# A nanobody against the KTSC domain-containing protein of Dawidia soli

A tyrosine on a helix, contacted by both loop and framework residues of the starting nanobody, is the most distinctive residue of this site on the KTSC domain-containing protein from Dawidia soli. The site spans helices and neighboring loops, and the sequence shown may be one domain of the protein. All structures here are computed, and whether a change helps or harms binding is a prediction that no experiment has checked.

Target: MDRYKNLQGNSGITSYSIERDSIIVAFKGGHTYKYNHAITGKEHVQNMKTLAREGRGLSTYISRYVKDLYAEQVS

Starting nanobody: QVQLQESGGGLVQPGGSLRLSCAASGSIDEDWLMGWYRQAPGKQREQVATILGETIPFYADSVKGRFTISRDNAKNTVYLQMNSLKPEDTAVYYCNALRATSRGRILESWGQGTQVTVSS

Numbering runs sequentially along each chain and follows no antibody scheme. Mutations are always in the binder, and each trial is compared with the reference, the best design up to that point.

## CDR1 and CDR2 around the target's Gly57

In trial 1, Glu30Leu + Leu52Ile is favored by the calculation and becomes the reference. Binder position 30 gives up its salt bridge with target Arg56 but still lies against that residue, so the charge pair appears dispensable. Ile52 covers the same target patch as the leucine did: Leu51, Gly57, Thr60 and Tyr61. Neither mutation can be credited alone.

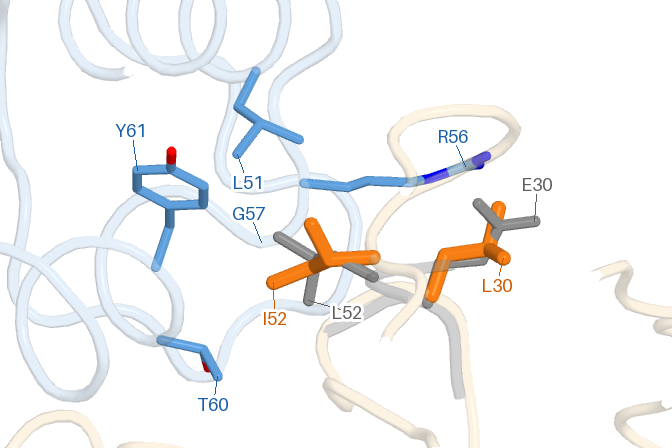
Leu52Ile and Glu30Leu beside target Leu51, Arg56, Gly57, Thr60 and Tyr61, with old side chains gray, new ones orange and target residues blue. Throughout, dashed lines are the polar contacts of just the one model drawn; only those that persist from model to model count as bonds in the text.

The calculation strongly disfavors Asp31Phe in trial 2. The binder's Asp31 rests against target Gln8 and hydrogen-bonds to the Gly57 backbone, while its own backbone bonds to target Thr60. The variant has no reliable placement, probably because a bulky ring cannot replace a small hydrogen-bond acceptor here.

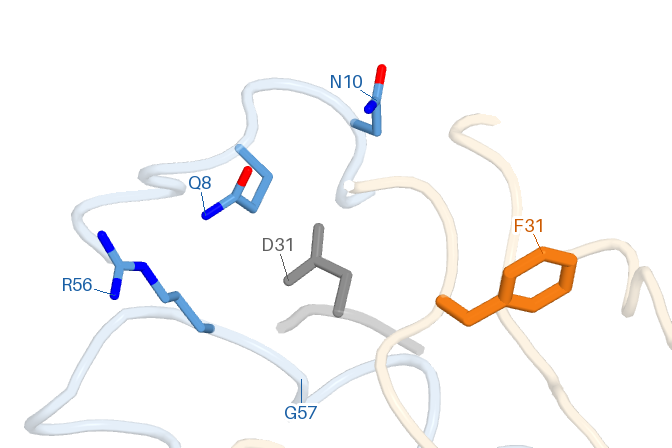
Asp31Phe laid onto the earlier pose, near target Gln8, Asn10, Arg56 and Gly57.

## The target's helical face and Thr60

Phe58Ile, in trial 3, is favored and carried forward. The binder's phenylalanine touched target Tyr65, and the isoleucine reaches Tyr61 as well. A compact, branched side chain seems to fit these rings better than another ring does.

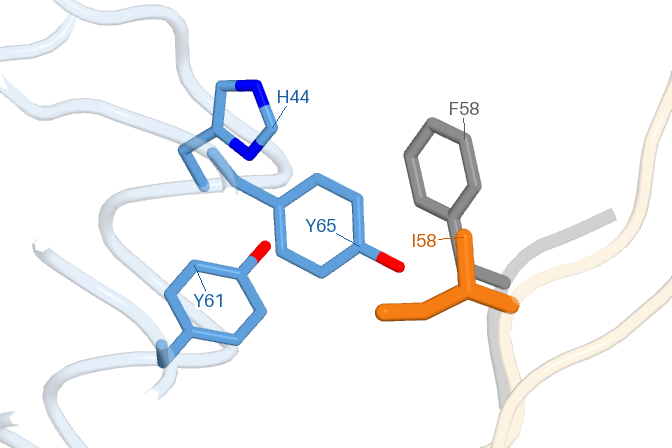
Phe58Ile with target His44, Tyr61 and Tyr65.

Trial 4 tests Ala100Pro, which is strongly disfavored. The binder's alanine lay against target Ser59 and made a backbone hydrogen bond to Thr60. Proline, which has no backbone NH, touches Thr60 and Ser63 without that bond, and binder Ser102 loses its backbone pairing with target Asn10. With CDR3 otherwise unchanged, these losses seem to go uncompensated.

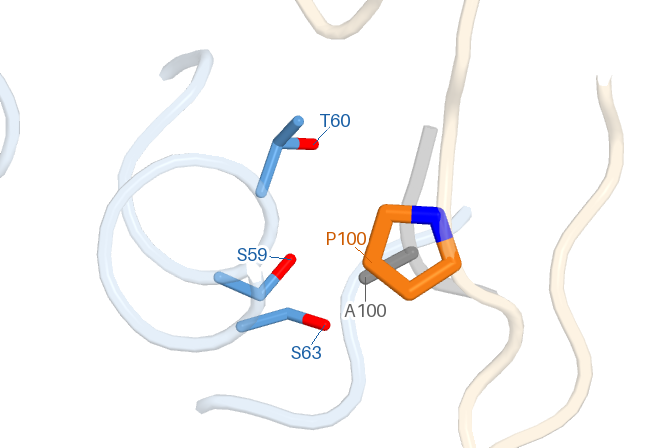
Ala100Pro with target Ser59, Thr60 and Ser63.

The calculation favors Ile56Val in trial 5, making it the reference. Valine keeps the contacts with target Asn47, Thr50 and Leu51, while binder Ala100 leaves target Ser59. The smaller side chain may sit more easily, but the contacts do not explain the gain.

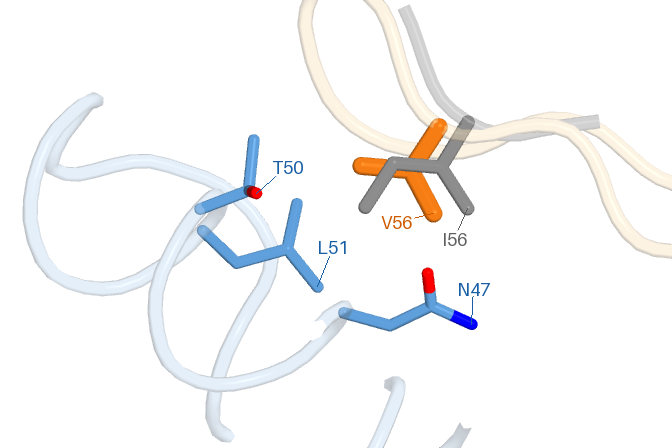
Ile56Val against target Asn47, Thr50 and Leu51.

## The edge at the target's Glu54 and Arg56

Trial 6 combines Asp31Leu + Thr50Val + Glu54Asp + Thr55Asn and is strongly disfavored. In a shifted pose, binder Leu31 loses the aspartate's hydrogen bonds, Val50 cannot bond to target Tyr65, and Asn55 only grazes target Glu54, to which the threonine was bonded. Binder Asp54 preserves the glutamate's salt bridge with target Arg56. The lost polar contacts are the likely cost, though their shares are unknown.

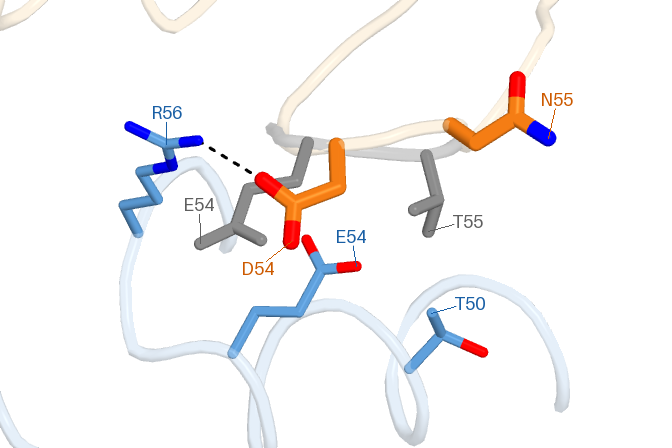
Glu54Asp and Thr55Asn near target Thr50, Glu54 and Arg56.

Leu30Trp + Glu54Trp + Val56Ile + Arg99Glu is heavily disfavored in trial 7, and no dependable pose emerges. The set puts large rings at both binder positions facing target Arg56, removes the salt bridge, undoes the valine and reverses a charge beside target Asn10. Crowding is plausible, but no single cause can be identified.

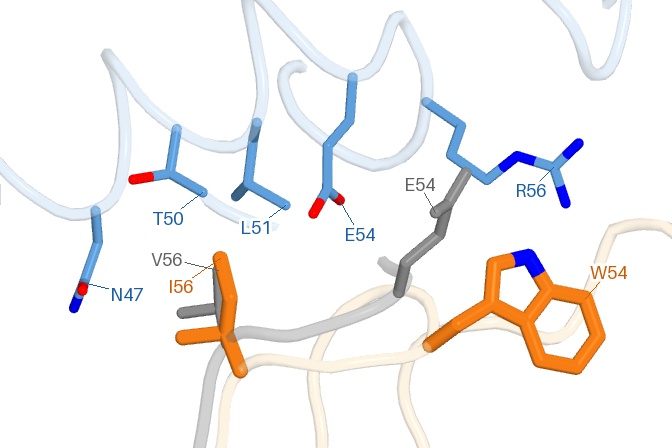
Val56Ile and Glu54Trp with target Asn47, Thr50, Leu51, Glu54 and Arg56.

## The target's Thr60 and Tyr65

Trial 8 repeats Ala100Pro on the current reference, and the calculation again strongly disfavors it. The backbone bonds to target Thr60 and Asn10 disappear as before, so shortening binder residue 56 has not changed how this loop takes a lone proline.

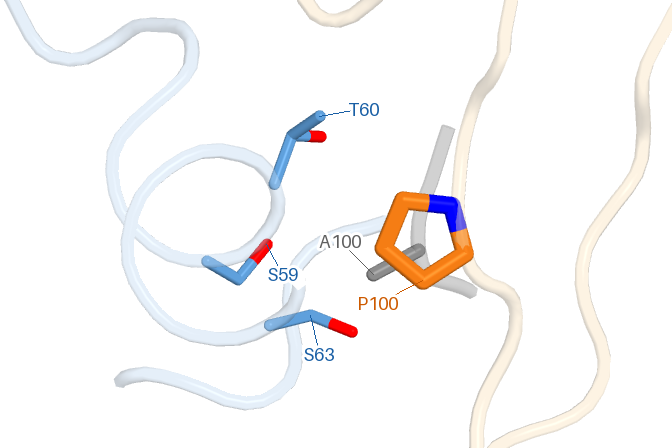
Ala100Pro beside target Ser59, Thr60 and Ser63.

Thr50Leu is strongly disfavored in trial 9. The binder's hydrogen bond to target Tyr65 is gone, and the nanobody adopts a different pose in which leucine merely brushes target Asn47 and Tyr61. Together with the earlier valine variant, this suggests that a small hydroxyl side chain helps hold the orientation.

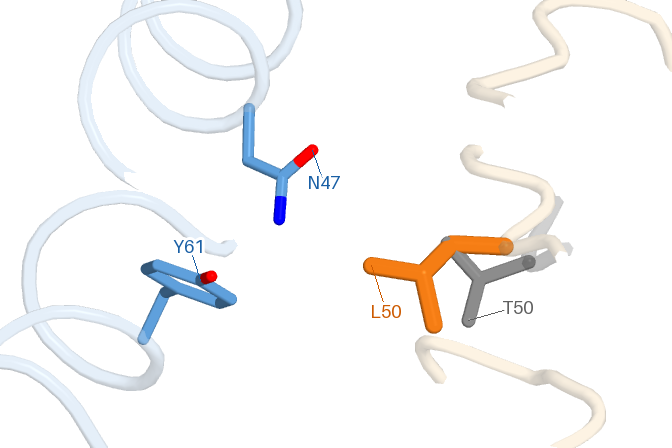
Thr50Leu, with the old binder laid onto the new pose, near target Asn47 and Tyr61.

## The CDR2 flank and CDR3

In trial 10, the calculation favors Pro57Arg, and it is kept. Neither residue makes lasting contact with the target, although binder Ser102 now meets target Ser11. Any benefit is presumably indirect, perhaps through a freer CDR2 backbone.

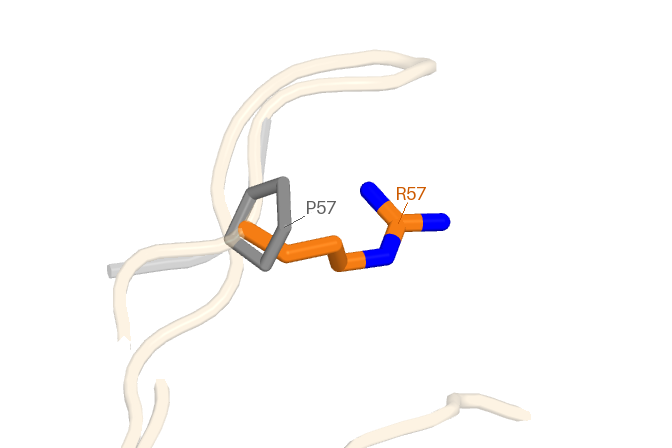
Pro57Arg, with no target residue close enough to be drawn.

Leu98Asn + Arg99Val + Ala100Pro + Ile106Leu, in trial 11, is favored and becomes the reference. Binder Leu106 lies across target Thr60, Ser63 and Arg64, where isoleucine only skimmed Ser63. Asn98 keeps a faint touch on Arg64, Val99 has no steady partner, and Pro100 now sits against target Asn10, which also gains a hydrogen bond from binder Asp31.

The backbone bonds from binder positions 100 and 102 are lost again, as is the bond from binder Gln47 to target Arg64. The new contacts apparently compensate, so the effect of proline depends on its neighbors.

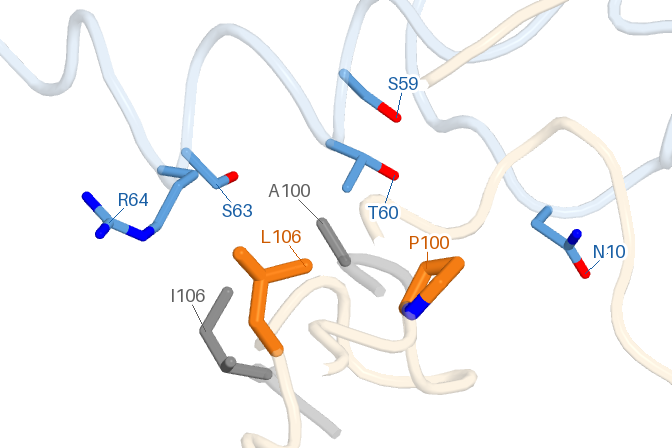
Ala100Pro and Ile106Leu with target Asn10, Ser59, Thr60, Ser63 and Arg64.

## The target's Gln8, Asn10 and Gly57 surroundings

Trial 12, Asp31Ile + Gly53Leu + Glu54Ser + Pro100Leu, is sharply disfavored and yields no trustworthy pose. It removes the aspartate's hydrogen-bonding group and the salt bridge to target Arg56, and replaces the proline beside target Asn10. It also adds bulk where binder Gly53 passes target Leu51, Glu54 and Arg56. Any of these could contribute.

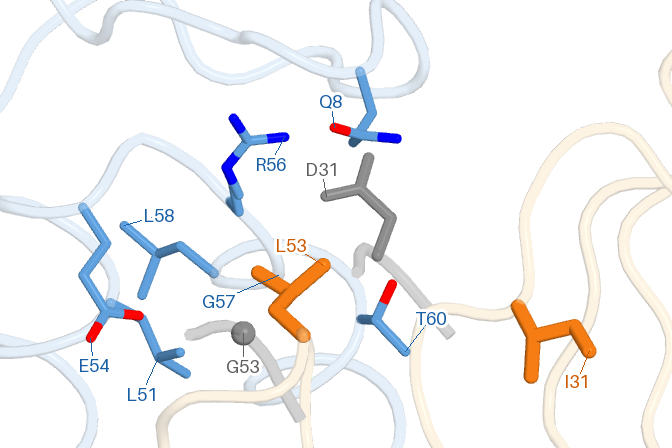
Asp31Ile and Gly53Leu laid onto the earlier pose, near target Gln8, Leu51, Glu54, Arg56, Gly57 and Thr60.

The calculation strongly disfavors Gly53Ala + Val56Asp in trial 13, again without a reliable pose. Binder position 53 may have no room for a side chain, and aspartate brings a charge to the valine's seat on target Asn47, Thr50 and Leu51. The trial cannot separate these explanations.

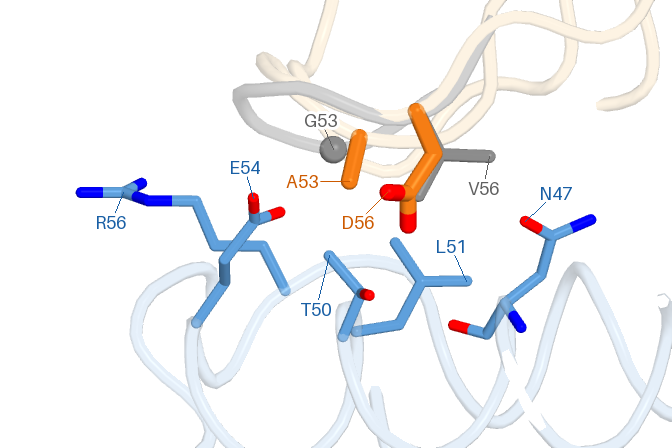
Val56Asp and Gly53Ala laid onto the earlier pose, with target Asn47, Thr50, Leu51, Glu54 and Arg56.

Asp31Phe returns in trial 14 and is once more strongly disfavored. The phenylalanine holds no steady target contact, forfeiting the bonds to target Asn10, Gly57 and Thr60, and binder Asp29 leaves target Gln8. The rebuilt CDR3 evidently cannot make up for this loss.

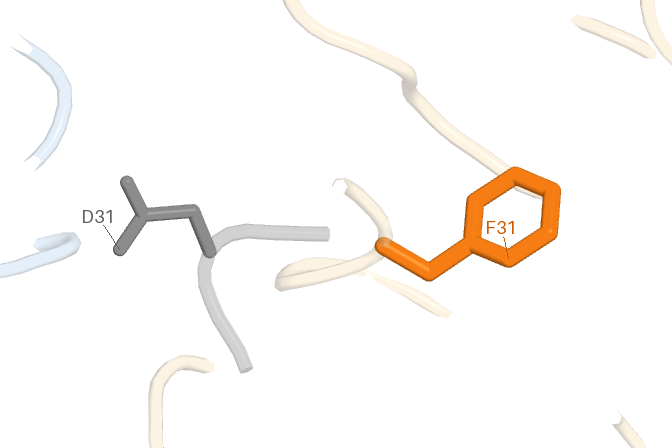
Asp31Phe, with the old binder laid onto the new pose and no target residue close enough to be drawn.

In trial 15, Ile52Leu + Pro100Asn is disfavored. Binder Asn100 restores the backbone bond to target Thr60, and Ser102 pairs with target Asn10 again. However, binder Leu52 loses target Thr60, and Leu106 loses both Thr60 and Ser63. In this version of the loop, that packing seems worth more than the recovered bonds.

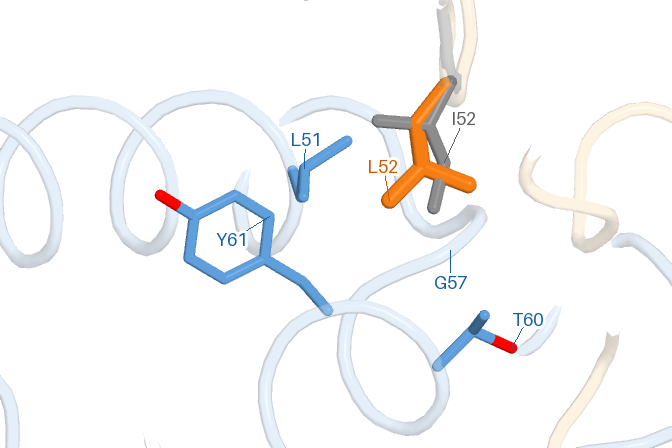
Ile52Leu with target Leu51, Gly57, Thr60 and Tyr61.

Asp31Asn is disfavored by the calculation in trial 16, though less severely than phenylalanine was. Asparagine keeps all the aspartate's contacts, while binder Gln47 stops packing against target Tyr65. Since the shapes are so similar, the negative charge probably matters, perhaps by strengthening the hydrogen bonds.

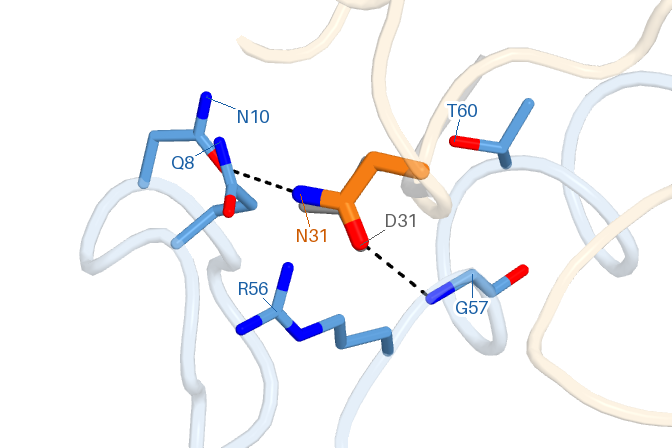
Asp31Asn among target Gln8, Asn10, Arg56, Gly57 and Thr60.

## The target's Arg64 and Glu54

The calculation strongly disfavors Leu33Lys + Leu106Ser in trial 17. Binder Leu33 lay against target Arg64 and Tyr65, whereas lysine leaves Tyr65 and brings a like charge close to Arg64. Ser106 abandons the leucine's helical patch, and binder Asp31 and Thr50 also lose hydrogen bonds. Repulsion and lost nonpolar cover may both be responsible.

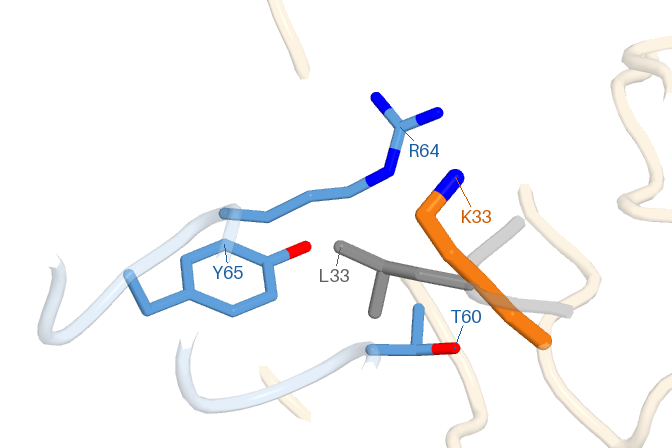
Leu33Lys with target Thr60, Arg64 and Tyr65.

Thr55Ser, in trial 18, leaves the calculation essentially indifferent, and the reference keeps threonine. Serine retains the hydrogen bonds to target Glu54 and loses only the packing, which suggests that the methyl group adds little.

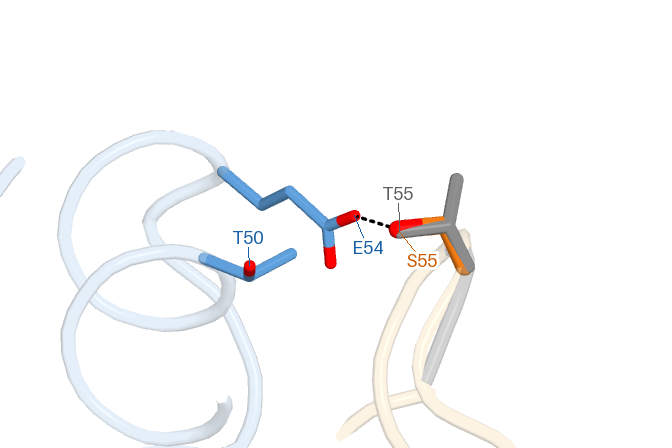
Thr55Ser near target Thr50 and Glu54.

## The complete interface

The best design is the one from trial 11, carrying Glu30Leu + Leu52Ile + Ile56Val + Pro57Arg + Phe58Ile + Leu98Asn + Arg99Val + Ala100Pro + Ile106Leu. The calculation strongly favors it over the start and models its interface with confidence.

Final nanobody: QVQLQESGGGLVQPGGSLRLSCAASGSIDLDWLMGWYRQAPGKQREQVATIIGETVRIYADSVKGRFTISRDNAKNTVYLQMNSLKPEDTAVYYCNANVPTSRGRLLESWGQGTQVTVSS

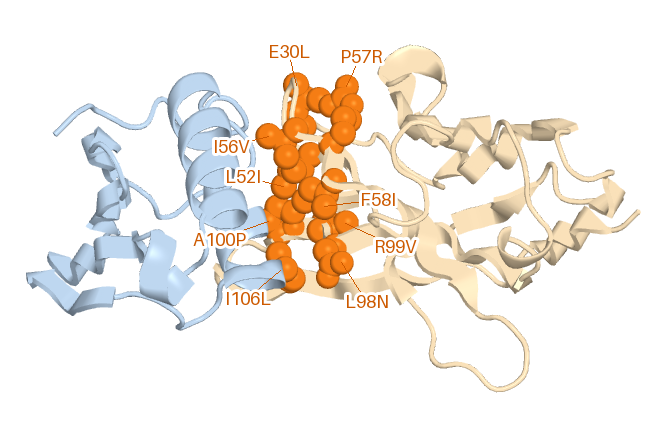
The whole final complex, with the target pale blue, the binder pale orange and the side chains that differ from the start as orange spheres.

## What the target wants from a binder

The predictions favor aspartate at binder position 31, bonded to target Asn10, Gly57 and Thr60, and threonine at 50, bonded to target Tyr65. Around these they favor modest aliphatic side chains: binder Ile52, Val56 and Ile58 over the target's Leu51, Tyr61 and Tyr65, with binder Leu33 and Leu106 along target Arg64. At the edge, the modelled contacts suggest an acid at binder 54 for target Arg56 and a hydroxyl at 55 for target Glu54.

The predictions argue against replacing binder Asp31, even with asparagine, against a nonpolar residue at 50, and against proline at 100 without the accompanying CDR3 changes. On weaker evidence from combined mutations, they also discourage a side chain at binder 53, an acid at 56 and a positive charge facing target Arg64.